Designing a minibinder against a CBS domain-containing protein

An arginine stands out at this site: a long, positively charged side chain beside a mostly helical patch of leucines, valines and isoleucines. It belongs to the target, a CBS domain-containing protein, and the binder is a helical miniprotein of 91 residues. All structures and binding effects here are model predictions, so experiments might show something different.

Target sequence: MIAKEFEDYLLQHEETFLTPGENLAVMIDTHNVDHAILLLSQMTYSRVPVVTADKKFVGTISLTDIMSYRMRHDLPEEEFMMTDIVHMTKMDDLTVGLDYTVSDVLHKLVDESFLPVVGEDQHFYGIITRKSILKAVNSLLHGFSKKYEIRKK

Starting binder: HLSEEEIMQNFKDDSLEESKKYLSKSQIDILEDEIDDFLSDFSSIIDAGGKTMIKRIADTISSTLTFIFNQDEDAFVIVLINIIDMIGALF

Predicted structure:
Amino acid sequence: MIAKEFEDYLLQHEETFLTPGENLAVMIDTHNVDHAILLLSQMTYSRVPVVTADKKFVGTISLTDIMSYRMRHDLPEEEFMMTDIVHMTKMDDLTVGLDYTVSDVLHKLVDESFLPVVGEDQHFYGIITRKSILKAVNSLLHGFSKKYEIRKK
Amino acid sequence: HLSEEEIMQNFKDDSLEESKKYLSKSQIDILEDEIDDFLSDFSSIIDAGGKTMIKRIADTISSTLTFIFNQDEDAFVIVLINIIDMIGALF
């Protein structure tokens, strides 16, 4: 009884998990390595989404991906820095659709640090992070405790 | 049907076993201590009951999840999944 109400309450607030794309640092697939290194260095060493100019999801990229590309290719420094990041973008990330469930998101977040939310025609809506899940769960626990009493069976 | 004690033991065992894939031995020891503290508090709150029981359970879950998140985010996700399962089985 109480578990189903808790689960239903979480499902009603699944949209609170989303960090919208307009609130994120994302990269365009035709940006070059020089630009990508600058952006990644200023923020964190973590992965960021890569999209097309039309906001279609391409994949994700990290400084490690860029450096791995450099190590695999013997390019002059200037040519390497001008290379479009699409060539080193990881494209096999797990994603979820707009119809995601709490269960699907959580099971995928065991192995992924964040999940791109990708709709029809590959449109990128934003990401779900482990931190956004923590914040949402803490908020829902606060609200749930006000609405419902859990009784020992 | 499983007893409350069996359900809580399953939560602990599952959380620790699943976390071994991501955590070192010393991190597992820290997680186990936190889970033991959580289950002790959780059991105590249920046994005491009363009209503040739901609030105290919510506060305890929130505190535990926040602590584990700050220790390791993989462990946080694993424990969250298993807390949901435990709550479902208990109530």

That arginine is the target's Arg130, which starts out in a salt bridge with binder Asp74. The binder's fourth helix lays Phe76, Val77, Leu80 and Ile81 across the nonpolar patch. Its third helix runs along the target from Arg130 to Tyr148, while Tyr22 reaches in from the first. Every swap is in the binder, and each design is compared with the running best, initially the starting sequence.

The first design, p.Val77Lys, is predicted to diminish binding sharply. Val77 nestles among the target's Leu109, Val110 and Arg130, and with lysine there is no reliable placement of the binder. A likely reason is that the swap pushes a positive charge into greasy surroundings, next to another positive charge.

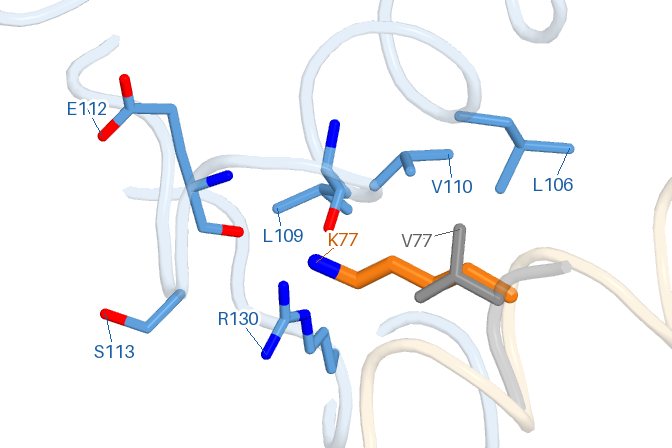
p.Val77Lys laid onto the earlier pose near target Leu109, Val110 and Arg130, with the old side chain gray, the new one orange and target residues blue. Dashes in these pictures mark polar contacts in a single prediction; some don't hold up in repeat predictions, and the text doesn't count them.

With p.Ile78Val + p.Ile81Met, computed binding goes far down. Ile78 only grazes target Val110, whereas Ile81 rests against Leu106 and His107. The variant has no dependable pose. Both swaps stay hydrophobic, which suggests that shape matters here, though their effects can't be separated.

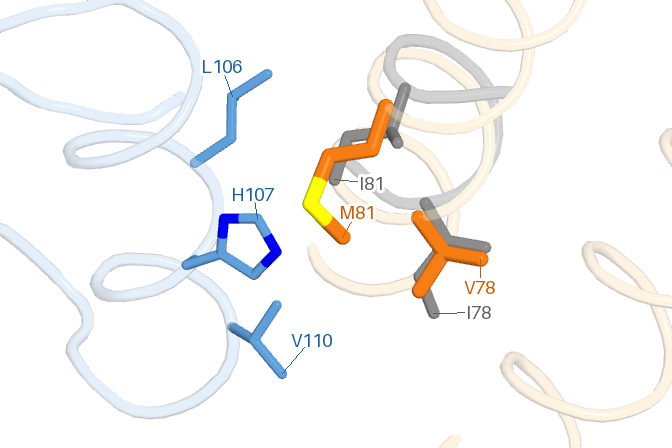
p.Ile78Val + p.Ile81Met beside target Leu106, His107 and Val110.

The pair p.Tyr22Arg + p.Leu90Asn is predicted to bind more weakly. Tyr22 leans on target Val110 and hydrogen bonds to Asp111; arginine holds neither contact, and position 90 has no lasting partner before or after. The binder shifts, its N-terminal end picking up target Asp34, Ile37 and Arg70 while its Glu73 leaves Arg130. Losing the tyrosine is a plausible cause, but it isn't tested alone.

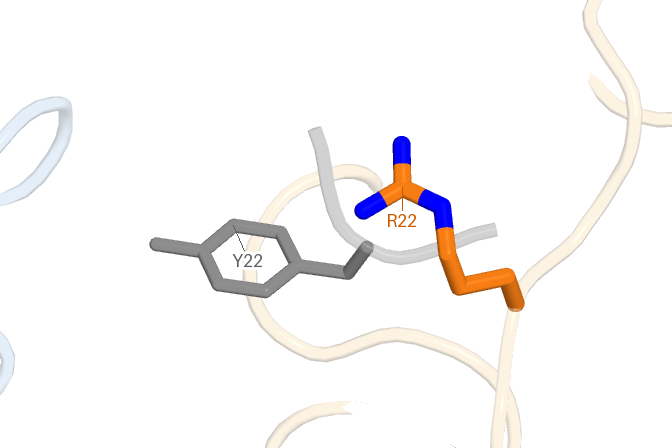
p.Tyr22Arg with the old binder laid onto the new pose, where no target residue is close enough to draw.

Next, p.Phe76Val is predicted to bind much more weakly. The phenyl ring spans the target's Arg130, Ile133 and Leu134, and the valine version can't be placed with confidence. Valine is probably too short to cover that surface.

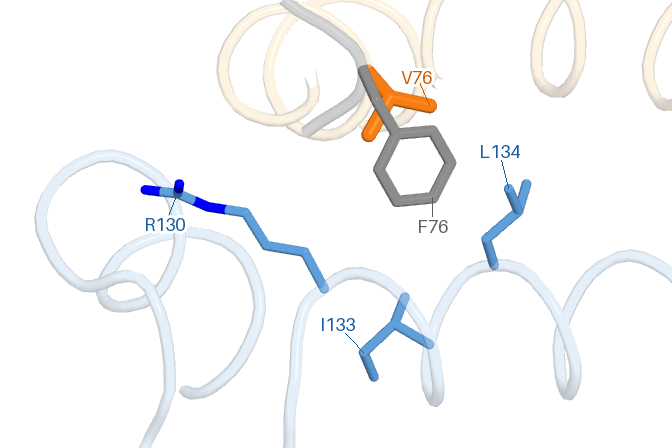
p.Phe76Val among target Arg130, Ile133 and Leu134.

Computed binding drops steeply for p.Lys55Met + p.Leu65Tyr. Lys55 just brushes target Ser145, and Leu65 does the same with Leu134 and Val137. No convincing complex emerges, and such light contacts don't explain the size of the loss.

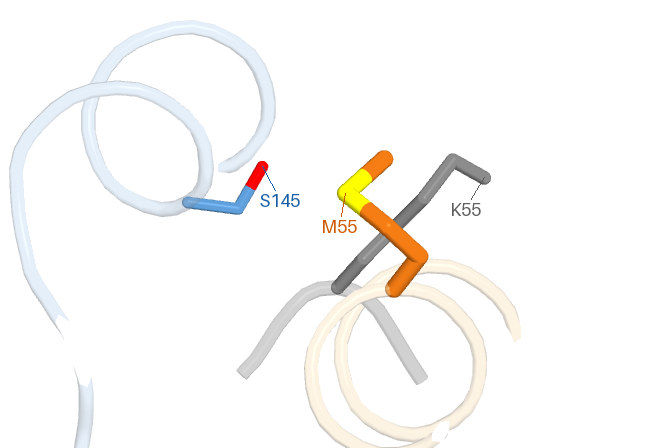
p.Lys55Met laid onto the earlier pose, next to target Ser145.

Combining p.Ser62Asp + p.Ile81Leu is predicted to diminish binding greatly. Ser62 hydrogen bonds to target Asn138 and Ile81 lies on Leu106 and His107, but after the swaps the pose is uncertain. Either a charge at the first position or altered branching at the second could be responsible.

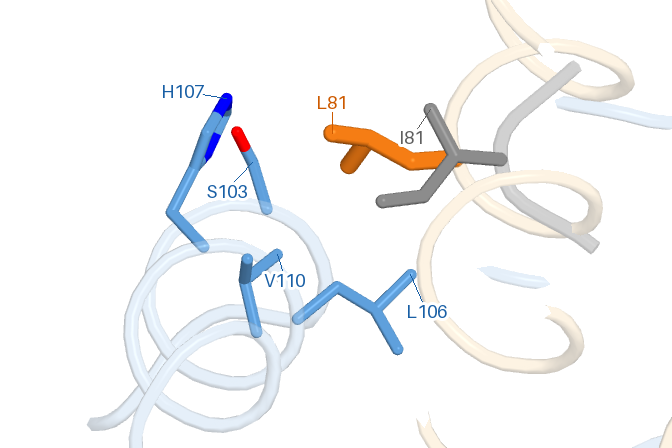
p.Ile81Leu near target Leu106, His107 and Val110.

For p.Leu80Asp, computed binding goes down by a wide margin. Leu80 sits against the target's Leu106 and Val137, and the aspartate variant finds no trustworthy pose. Burying a carboxylate means stripping away its water, a cost these nonpolar neighbours presumably can't repay.

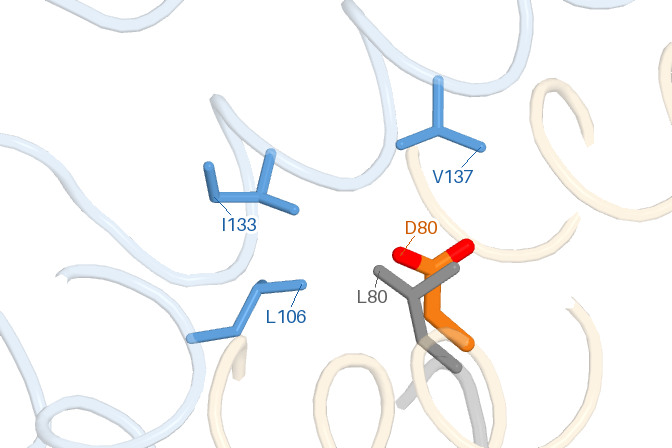
p.Leu80Asp laid onto the earlier pose, facing target Leu106, Ile133 and Val137.

The design with p.Ser62Thr is predicted to bind more weakly. Threonine still touches target Asn138, but serine's hydrogen bond is gone. The extra methyl group may keep the hydroxyl from pointing the same way.

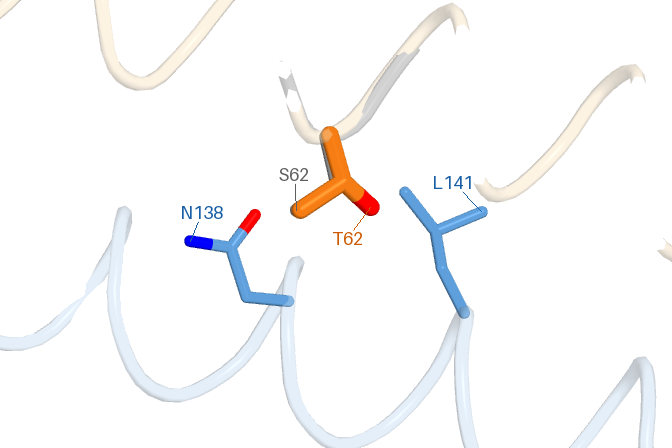
p.Ser62Thr beside target Asn138 and Leu141.

On its own, p.Leu65Phe is predicted to diminish binding severely. Leucine makes only glancing contact with target Leu134 and Val137, yet phenylalanine leaves the binder without a credible pose. Together with the earlier tyrosine, this suggests there is no room for a ring, either at the interface or between the binder's own helices.

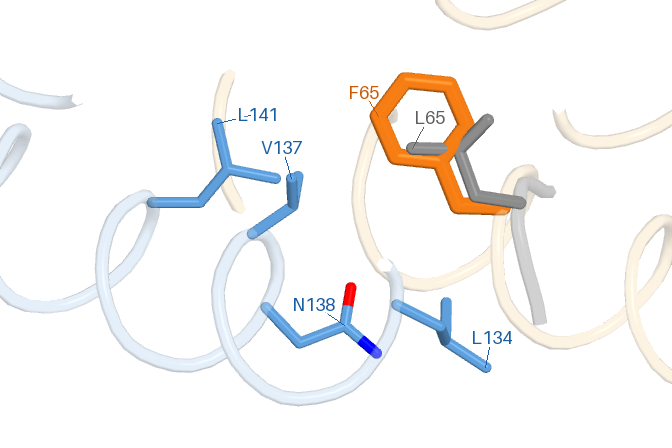
p.Leu65Phe near target Leu134, Val137, Asn138 and Leu141.

The combination p.Ser40Asp + p.Ile54Ser is predicted to boost binding. Position 40, in the second helix, has no regular target contact with either side chain. Ile54 lies against target Ser145 and Tyr148, whereas Ser54 meets Ile150 and hydrogen bonds to its backbone. Binder Ile57 also reaches Ile150, and Ala89 forms a backbone hydrogen bond with target Lys153. The target's C-terminal tail may be settling closer, but neither swap can claim the gain alone. Both carry forward in the new running best.

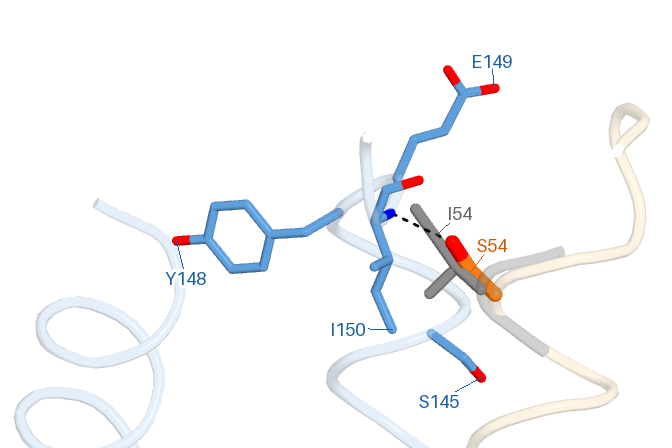
p.Ile54Ser beside target Ser145, Tyr148 and Ile150.

Adding p.Asp74Asn makes computed binding go up. Aspartate's salt bridge with target Arg130 gives way to a hydrogen bond from asparagine to the backbone of Val110, and binder Glu73 takes over the salt bridge. An amide can donate to a backbone carbonyl, which a carboxylate cannot, so the likely benefit is a new anchor with the arginine still paired. Binder Val77 also gains target Leu106 and Lys55 gains Ser145, although contacts with the tail at Ile150, Lys152 and Lys153 fall away. This becomes the running best.

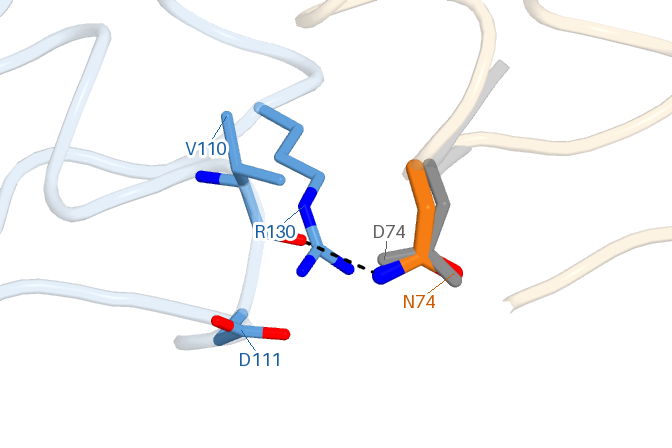
p.Asp74Asn with target Val110, Asp111 and Arg130.

In this new background, p.Phe76Val is predicted to bind far more weakly. This time there is a pose to inspect: phenylalanine covers target Ile133 and Leu134, but valine reaches only Leu134, and binder Phe69 loses Arg130. Gains elsewhere, including a hydrogen bond from binder Asp59 to target His142, don't compensate. Again, side chain bulk seems necessary.

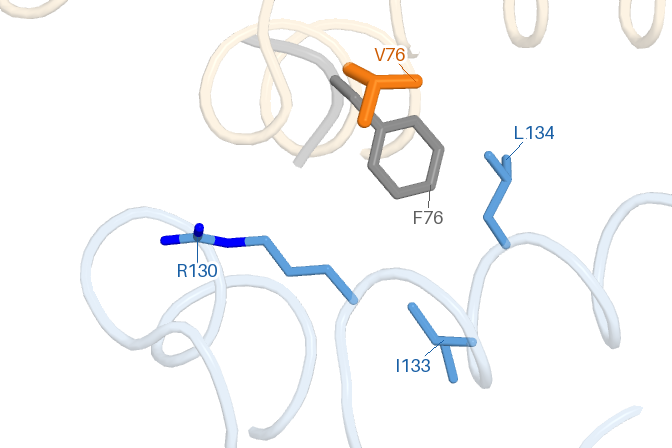
p.Phe76Val in the updated binder, near target Arg130, Ile133 and Leu134.

Computed binding falls a long way with p.Lys21Leu + p.Leu80Met. Lys21's faint contact with target Asp111 disappears, while Met80 keeps leucine's partners, Leu106 and Val137. The pose moves, however: binder Phe38 and Phe42 meet target Phe6, and Tyr22 lets go of Val110 and Asp111. That lost anchor may matter, but either swap could drive the movement.

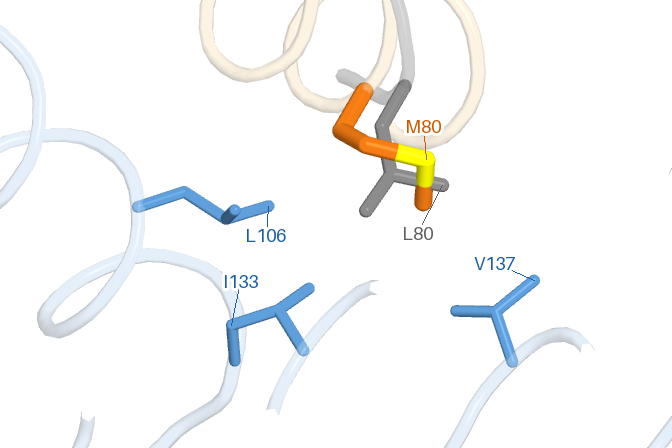
p.Leu80Met against target Leu106, Ile133 and Val137.

Together, p.Ala58Gly + p.Leu80Pro are predicted to diminish binding drastically. Ala58 touches target Leu141 and Leu80 contacts Leu106 and Val137; the variant has no reliable docking arrangement. Glycine loosens helices and proline kinks them, so both of the main contacting helices may suffer.

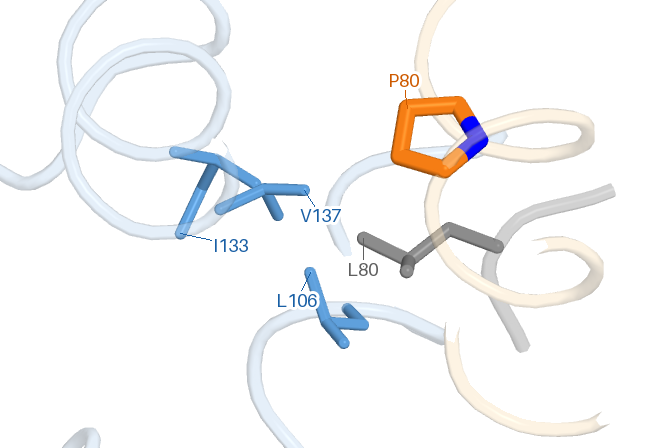
p.Leu80Pro near target Leu106, Ile133 and Val137.

With p.Ser54Trp, predicted binding stays about the same. In the running best, Ser54 only skims target Ser145 and Tyr148. Tryptophan spreads over Phe144, Ser145 and Ile150 and hydrogen bonds to the backbone of Leu141, while binder Lys55 loses Ser145. The richer contacts bring no clear gain, perhaps because this edge of the site is adaptable, and serine stays.

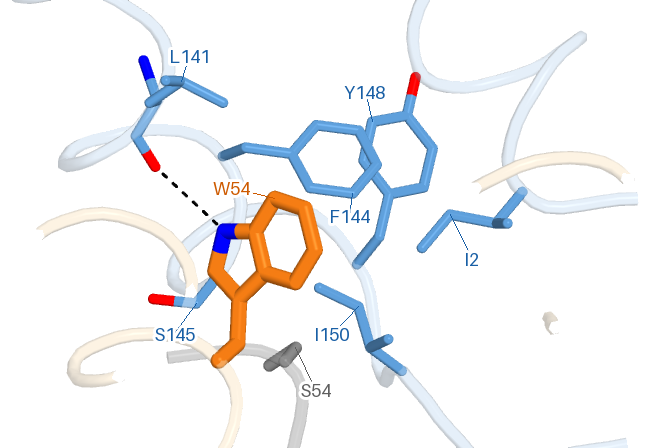
p.Ser54Trp among target Leu141, Phe144, Ser145 and Ile150.

Making p.Lys51Pro + p.Asn74Asp is predicted to diminish binding. Lys51, in a loop, gives up a marginal contact with target Glu149. Asp74 trades the Val110 backbone hydrogen bond for its old salt bridge to Arg130, while binder Glu73 loses its own bridge and Ile78 loses Val110. This agrees with the earlier preference for asparagine, though proline may contribute.

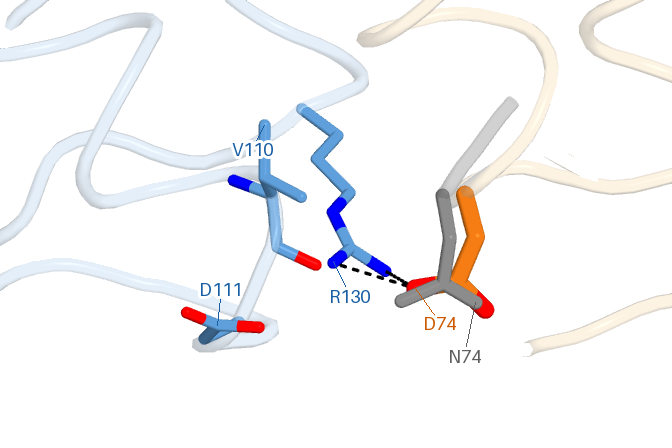
p.Asn74Asp with target Val110, Asp111 and Arg130.

The design carrying p.Leu80Tyr + p.Ile87Gln is predicted to bind much more weakly. Tyr80 retains target Leu106 and Val137 and adds Ile133, but Gln87 scarcely reaches target Ala3, against which isoleucine rests. Binder Lys55 and Ile78 also lose Ser145 and Val110. The larger ring might wedge the surfaces apart, or glutamine might weaken the nonpolar edge.

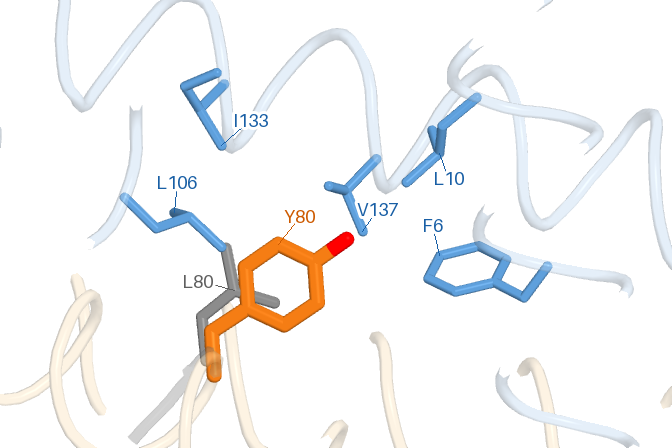
p.Leu80Tyr near target Leu106, Ile133 and Val137.

Computed binding is essentially unchanged by p.Ser54Asn. Serine lightly touches target Ser145 and Tyr148, asparagine only Tyr148, and binder Phe91 slips off target Ile2. As with tryptophan, the position looks tolerant, and the running best is unchanged.

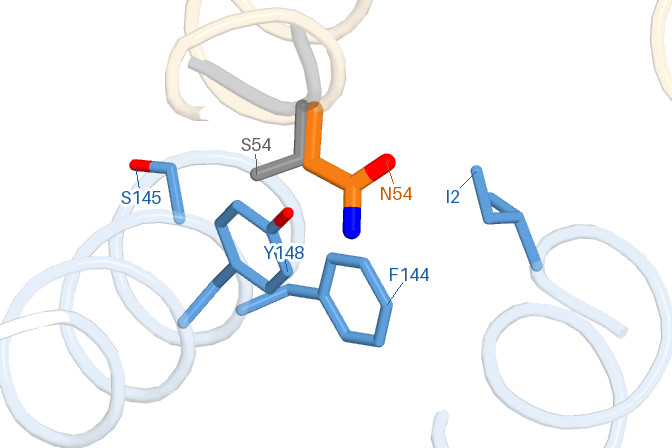
p.Ser54Asn near target Phe144, Ser145 and Tyr148.

The best design overall is p.Ser40Asp + p.Ile54Ser + p.Asp74Asn. It is predicted to bind far more tightly than the starting binder, with a confidently modelled interface.

Final binder: HLSEEEIMQNFKDDSLEESKKYLSKSQIDILEDEIDDFLDDFSSIIDAGGKTMSKRIADTISSTLTFIFNQDENAFVIVLINIIDMIGALF

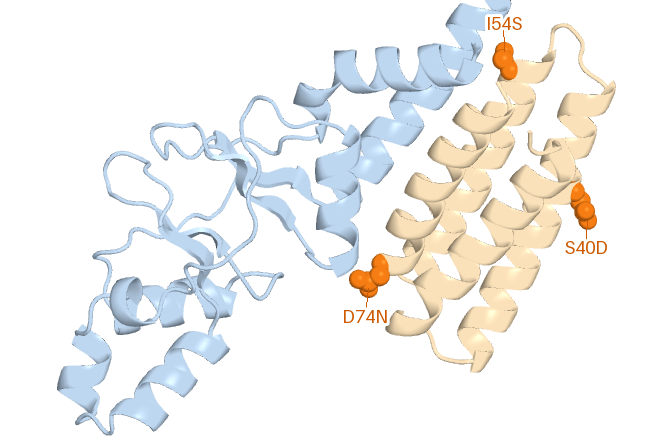
The whole final complex, with the target pale blue, the binder pale orange and side chains that differ from the start as orange spheres.

For this target, the predictions favor a closely fitted hydrophobic face on the binder's fourth helix: a large ring at 76 over target Ile133 and Leu134, valine at 77 by Leu109 and Val110, and leucine at 80 against Leu106 and Val137. Isoleucine at 81 is worth keeping, although its replacements come only in pairs. Binder Phe69 extends this surface over target Leu134, and Ala58 and Ile61 cover Leu141.

Around that core, they favor precise polar partners: asparagine at 74 for the target's Val110 backbone, Glu73 for Arg130, serine at 62 for Asn138 and, less certainly, Tyr22 for Asp111. Position 54 offers freedom, with serine, asparagine and tryptophan faring alike. The things to avoid are charges at 77 or 80, a small side chain at 76, aromatic rings at 65, threonine at 62 and probably helix breakers in the contacting helices. Extra contacts alone are no assurance of tighter predicted binding.